# A nanobody against the helical face of a DUF433 protein

The nanobody covered a largely helical surface of its target, a bacterial DUF433 domain-containing protein. Leucines, alanines and tyrosines made up much of this patch, with a short loop on one side and charged residues on the other.

Target sequence: MSYQDIITIEPDKRGGKPCIRRMRITVYDVLGWLASGMSYAEILEDFPELTEDDIRACLEFAADREHRLVATVGAA

Starting binder sequence: EVQLVESGGGLVQPGRSLTLSCAASGFTVRDYLMGWYRQAPGKQRELVAAIFRDITLYADSVKGRFTISRDNAKNSIYLQMNSLRPEDTALYYCAAIDLIALIRYWGQGTQVTVSS

Residues are numbered sequentially along each chain, without an antibody scheme. All structures and changes in binding were predicted by computation, and none was measured. In each trial, a script edited the best design so far, called the parent sequence.

## CDR1 and CDR2 on the target's helices

After the binder edit L57D in trial 1, predicted affinity was lower. L57, in CDR2, had rested against the target's Y28 and L31. The variant could not be placed reliably, but a short, charged aspartate was probably a poor partner for these hydrophobic side chains.

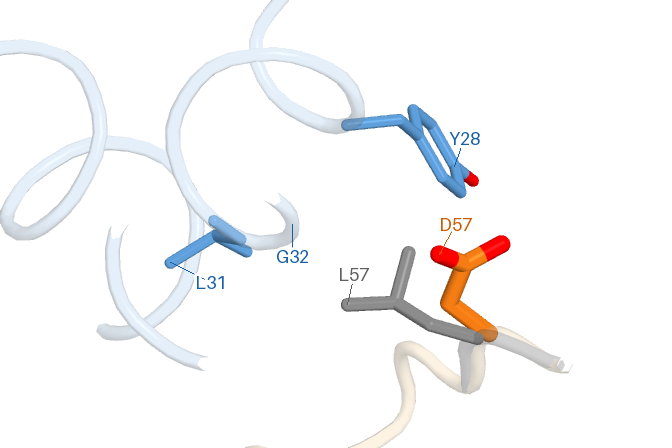
L57D overlaid on the parent's pose near target Y28, L31 and G32, with the old side chain gray, the new one orange and target residues blue. These views use one predicted model apiece and draw its polar contacts as dashes; the text follows the consensus of the predictions, so the two can differ.

Introduced into CDR1 in trial 2, L33Q severely compromised predicted affinity. The leucine had lain against target L34 and A35, and no dependable binding mode emerged with glutamine. Burying an amide without hydrogen-bond partners is costly, which may explain the loss.

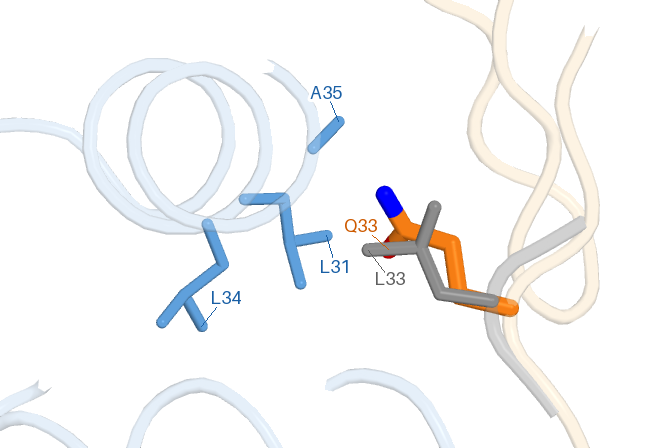
L33Q overlaid on the parent's pose, beside target L31, L34 and A35.

Trial 3 combined D54N, I55L and L102V, and computed affinity declined relative to the parent sequence. In CDR2, D54 had formed a salt bridge with target R65, while I55 touched target Y28, L31 and A62. In CDR3, L102 had met target Y40. The variant's placement was uncertain, so either the lost charge or the altered hydrophobic shapes could have been responsible.

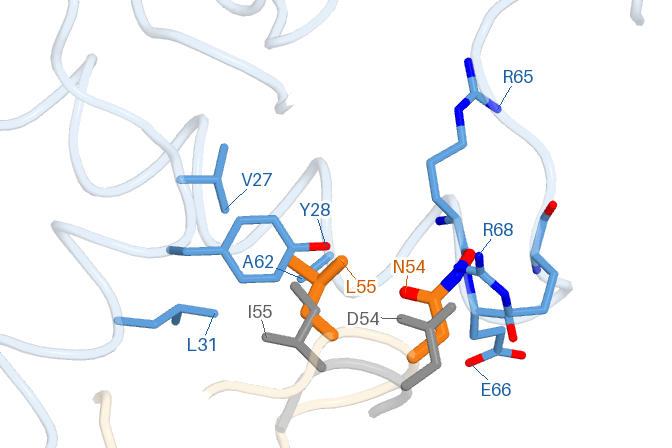
I55L and D54N with target V27, Y28, L31, A62, R65, E66 and R68.

For R30E, D31L and A101L in trial 4, predicted binding stayed about level, and the parent sequence was kept. Binder positions 31 and 101 had no persistent contact before or after. Target E66 lost its salt bridges to binder positions 30, 53 and 70, while binder D54 gained one with target R68. This suggested that the charge pairs around E66 were either modest contributors or replaceable.

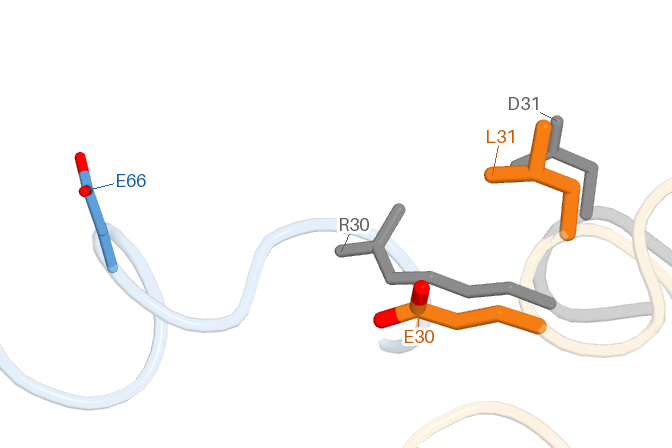
R30E and D31L, shown with target E66.

In trial 5, the expected effect of L33N, L57M and L99W was much weaker binding. Together these leucines had covered target Y28, L31, L34, A35 and L59, and the backbone of L99, in CDR3, had hydrogen-bonded to target Y40. No trustworthy pose remained. A polar residue at position 33 echoed trial 2, although the bulky tryptophan or the methionine could also have hurt.

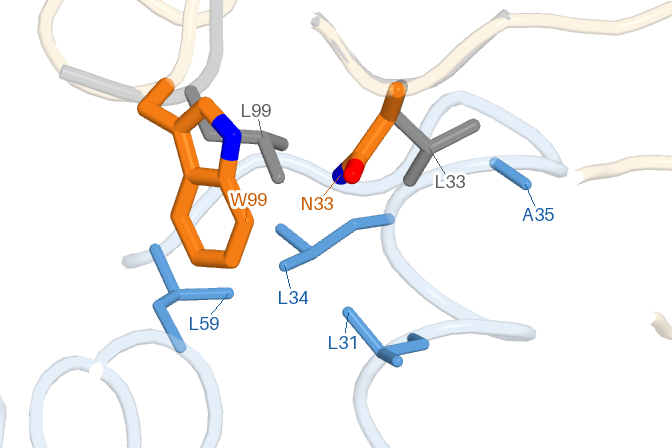
L99W and L33N overlaid on the parent's pose, near target L31, L34, A35 and L59.

## CDR2 around target A62

Judged against the parent sequence, F52L in trial 6 diminished predicted binding. The binder's phenylalanine had spanned target L31, L59 and A62, joining two helices. The new contacts were unresolved, but because leucine is also hydrophobic, the ring's size and flat shape probably mattered.

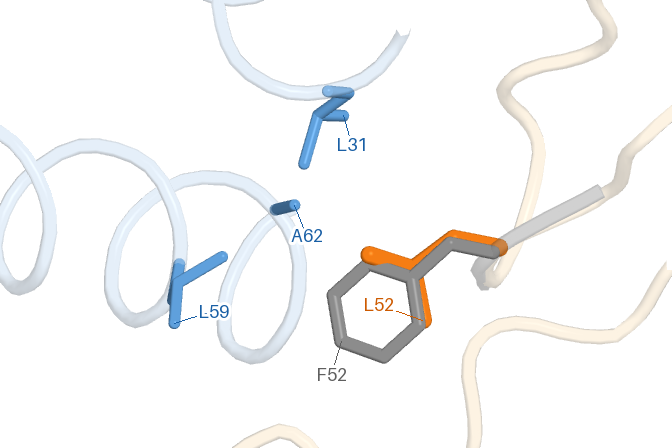
F52L among target L31, L59 and A62.

After F52S and L102I in trial 7, modelled affinity was far lower, and the binder had no well-defined position. Serine would leave most of the ring's space empty, consistent with a larger loss than leucine caused. The isoleucine, replacing a leucine that touched target Y40, may have contributed too.

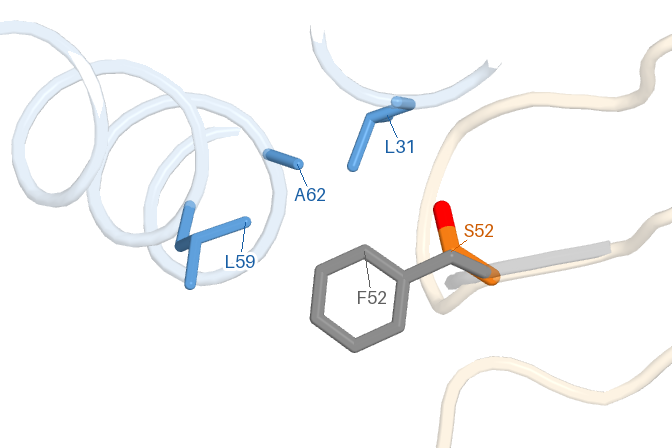
F52S overlaid on the parent's pose, with target L31, L59 and A62.

Introduced together in trial 8, R53K, L57Y and I97Y compromised predicted affinity. Binder R53 had lain along target A62, A63 and E66, pairing with the glutamate. L57 had contacted target Y28 and L31, whereas I97 only grazed target L34 and A35. Lysine preserved the charge, so altered shape or added bulk was a plausible cause, but no reliable structure showed which.

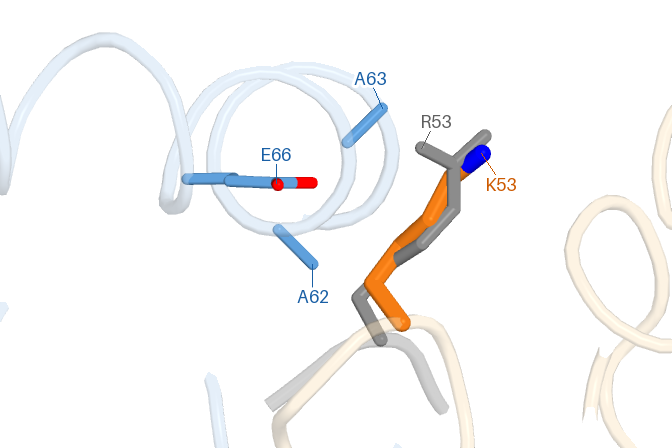
R53K beside target A62, A63 and E66.

## CDR3 at target Y40 and CDR2 at target Y28

In trial 9, the L102M variant's computed affinity improved over the parent sequence, and it became the new parent. Both side chains leaned on target Y40, while binder L99 lost its backbone hydrogen bond to that residue. Flexible, unbranched methionine may have fitted the aromatic ring better, though the contacts alone did not explain the gain.

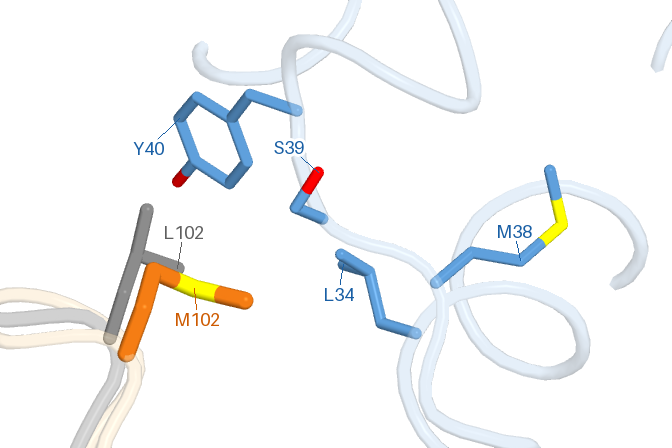
L102M with target L34, M38, S39 and Y40.

With L57K in trial 10, predicted binding moved sharply downward, and the edit was dropped. The leucine's contacts with target Y28 and L31 gave way to an uncertain pose. Both charges had now fared poorly here, suggesting a need for nonpolar contact.

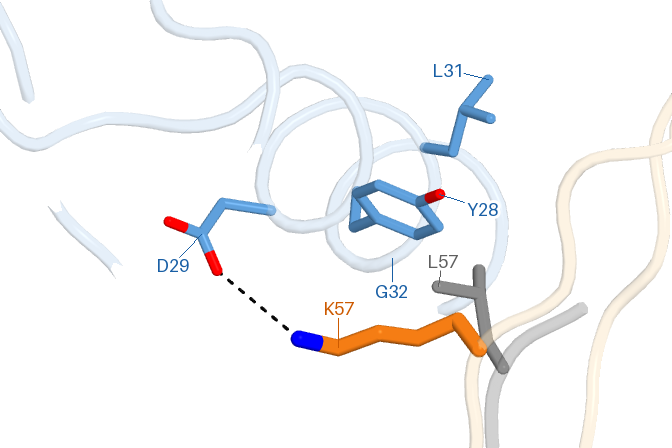
L57K near target Y28, D29, L31 and G32.

## The charged edge and the target's loop

The predicted effect of R53Y, T56I and I97R in trial 11 was stronger binding, and all three were carried forward. Binder Y53 kept the contacts with target A62, A63 and E66, without the salt bridge, and position 56 still only brushed target Y28. Binder I97 had by now rested on target A35; arginine instead reached target G37 and hydrogen-bonded to the backbone of L34 and M38, while binder R104 lost its bond to L34. Arginine suits exposed carbonyls and tyrosine can cover small alanines, but neither contribution was isolated.

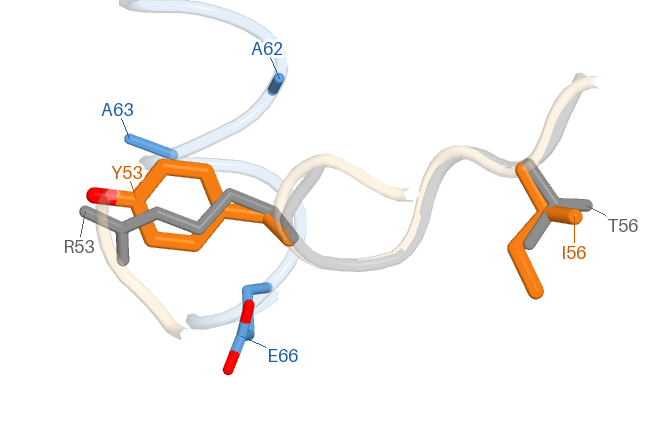
R53Y and T56I, shown with target A62, A63 and E66.

Judged against this new parent sequence, R30T and I55V in trial 12 diminished predicted binding. Target E66 lost its salt bridges to binder positions 30 and 70 and its contact with binder Y53. Valine retained the isoleucine's partners, target Y28, L31 and A62. Since trial 4 had tolerated similar losses at E66, looser packing by valine was plausible, although that earlier variant had also gained a salt bridge.

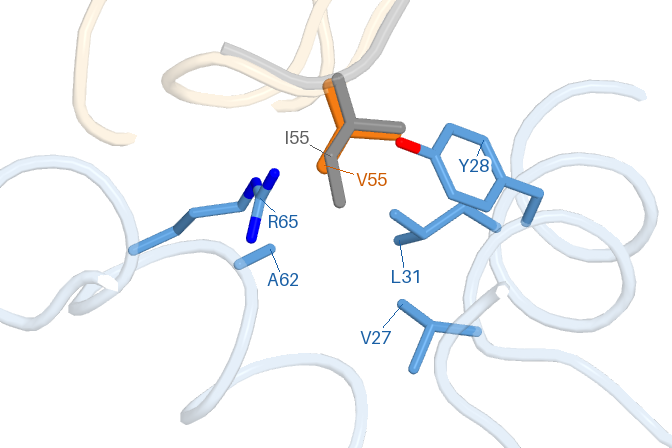
I55V among target V27, Y28, L31, A62 and R65.

After F52I and Y53R in trial 13, predicted affinity was much lower. The two rings had covered target L31, L59, A62, A63 and E66, and the variant could not be positioned with confidence. Arginine had been accommodated at position 53 in earlier parents, so suspicion fell mainly on the loss of F52.

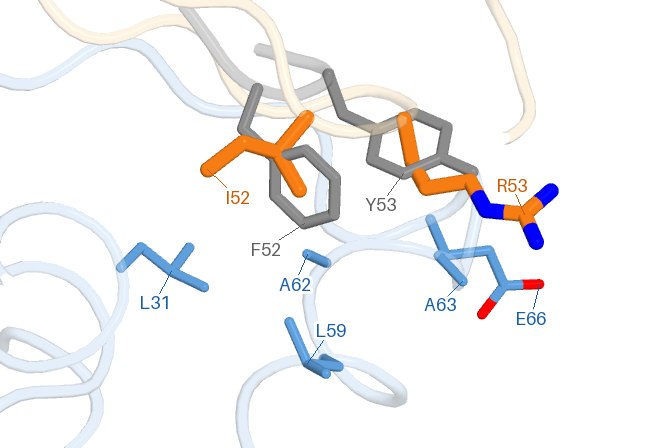
Y53R and F52I with target L31, L59, A62, A63 and E66.

## CDR3 around target L34 and A35

Introduced in trial 14, D31G and R104A improved predicted affinity, and both entered the parent sequence. Binder position 31 still made no lasting contact. Alanine gave up R104's hydrogen bond to the backbone of target A35, and binder R97 took it over, leaving target L34 and G37. Binder L99 regained its backbone bond to target Y40, while binder L33 lost touch with target L34. Removing one of two nearby arginines may have eased repulsion, or glycine may have relaxed CDR1.

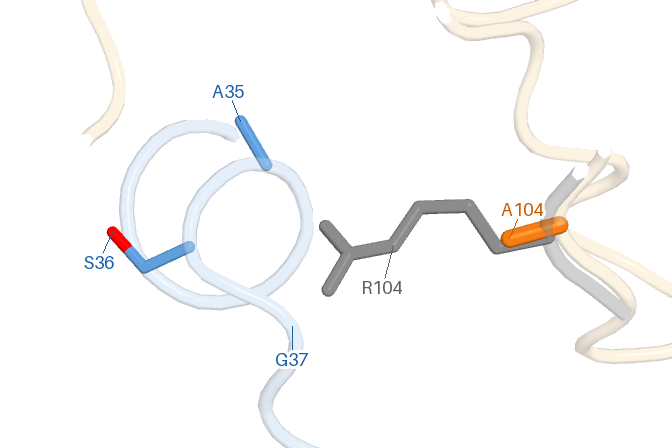
R104A beside target A35, S36 and G37.

With I55N and R97K in trial 15, computed affinity declined steeply relative to the parent sequence. The binder adopted a different pose. Position 55 moved from target Y28, L31 and A62 to L34 and L59, and position 97 left target A35 for H67 and the backbone of A63 and R65. Losing a hydrophobic side chain and arginine's spread of hydrogen-bond donors may have undermined the earlier arrangement.

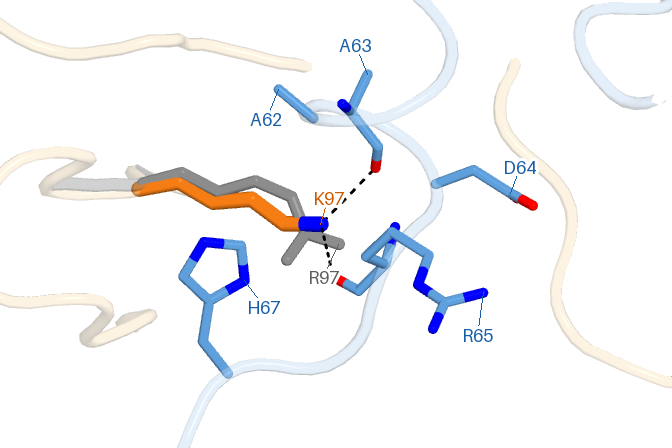
R97K near target A62, A63, D64, R65 and H67, with the old binder overlaid on the new pose.

For L57F and L99W in trial 16, predicted binding fell sharply. Binder L57 had fitted against target Y28 and L31, and L99 against target L34 and L59. No convincing pose emerged with the larger rings, which possibly crowded these sites. L99W had also appeared in trial 5, but was never tested alone.

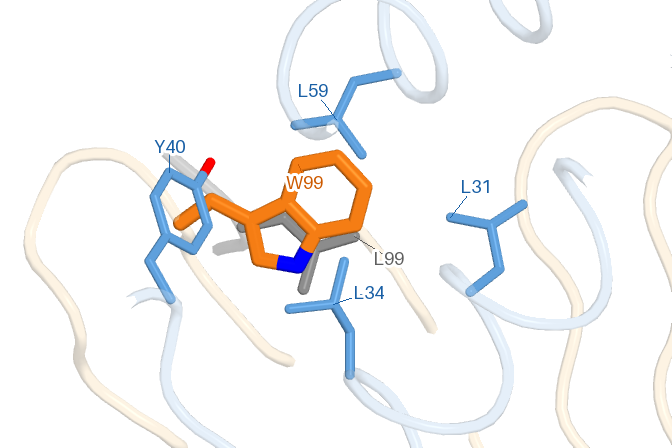
L99W overlaid on the parent's pose, with target L31, L34, Y40 and L59.

## The whole interface

The best design came from trial 14 and carried D31G, R53Y, T56I, I97R, L102M and R104A. Its predicted binding was far better than the starting design's, and its interface was modelled with moderate confidence.

Final binder sequence: EVQLVESGGGLVQPGRSLTLSCAASGFTVRGYLMGWYRQAPGKQRELVAAIFYDIILYADSVKGRFTISRDNAKNSIYLQMNSLRPEDTALYYCAARDLIAMIAYWGQGTQVTVSS

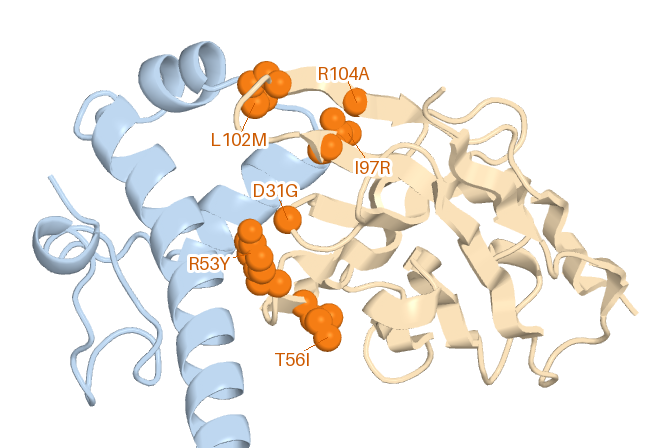
The final complex, with the target pale blue, the binder pale orange and side chains that differ from the start as orange spheres.

The predictions favored a hydrophobic center built from binder L33, F52, I55, L57 and L99. Single edits supported the aromatic ring at 52, the leucines at 33 and 57, and a methionine at 102 against target Y40. Isoleucine at 55 and leucine at 99 had support only from combined edits.

Around that center, and also on combined evidence, the predictions favored tyrosine at 53, an arginine at 97 reaching the target's backbone, and a small residue at 104. Salt bridges to target R65 and E66 remained, though those to E66 seemed partly replaceable. The changes to avoid, by these predictions, were charge at 57, polar side chains at 33, smaller residues at 52, and probably polarity at 55 or bulky rings at 57 and 99.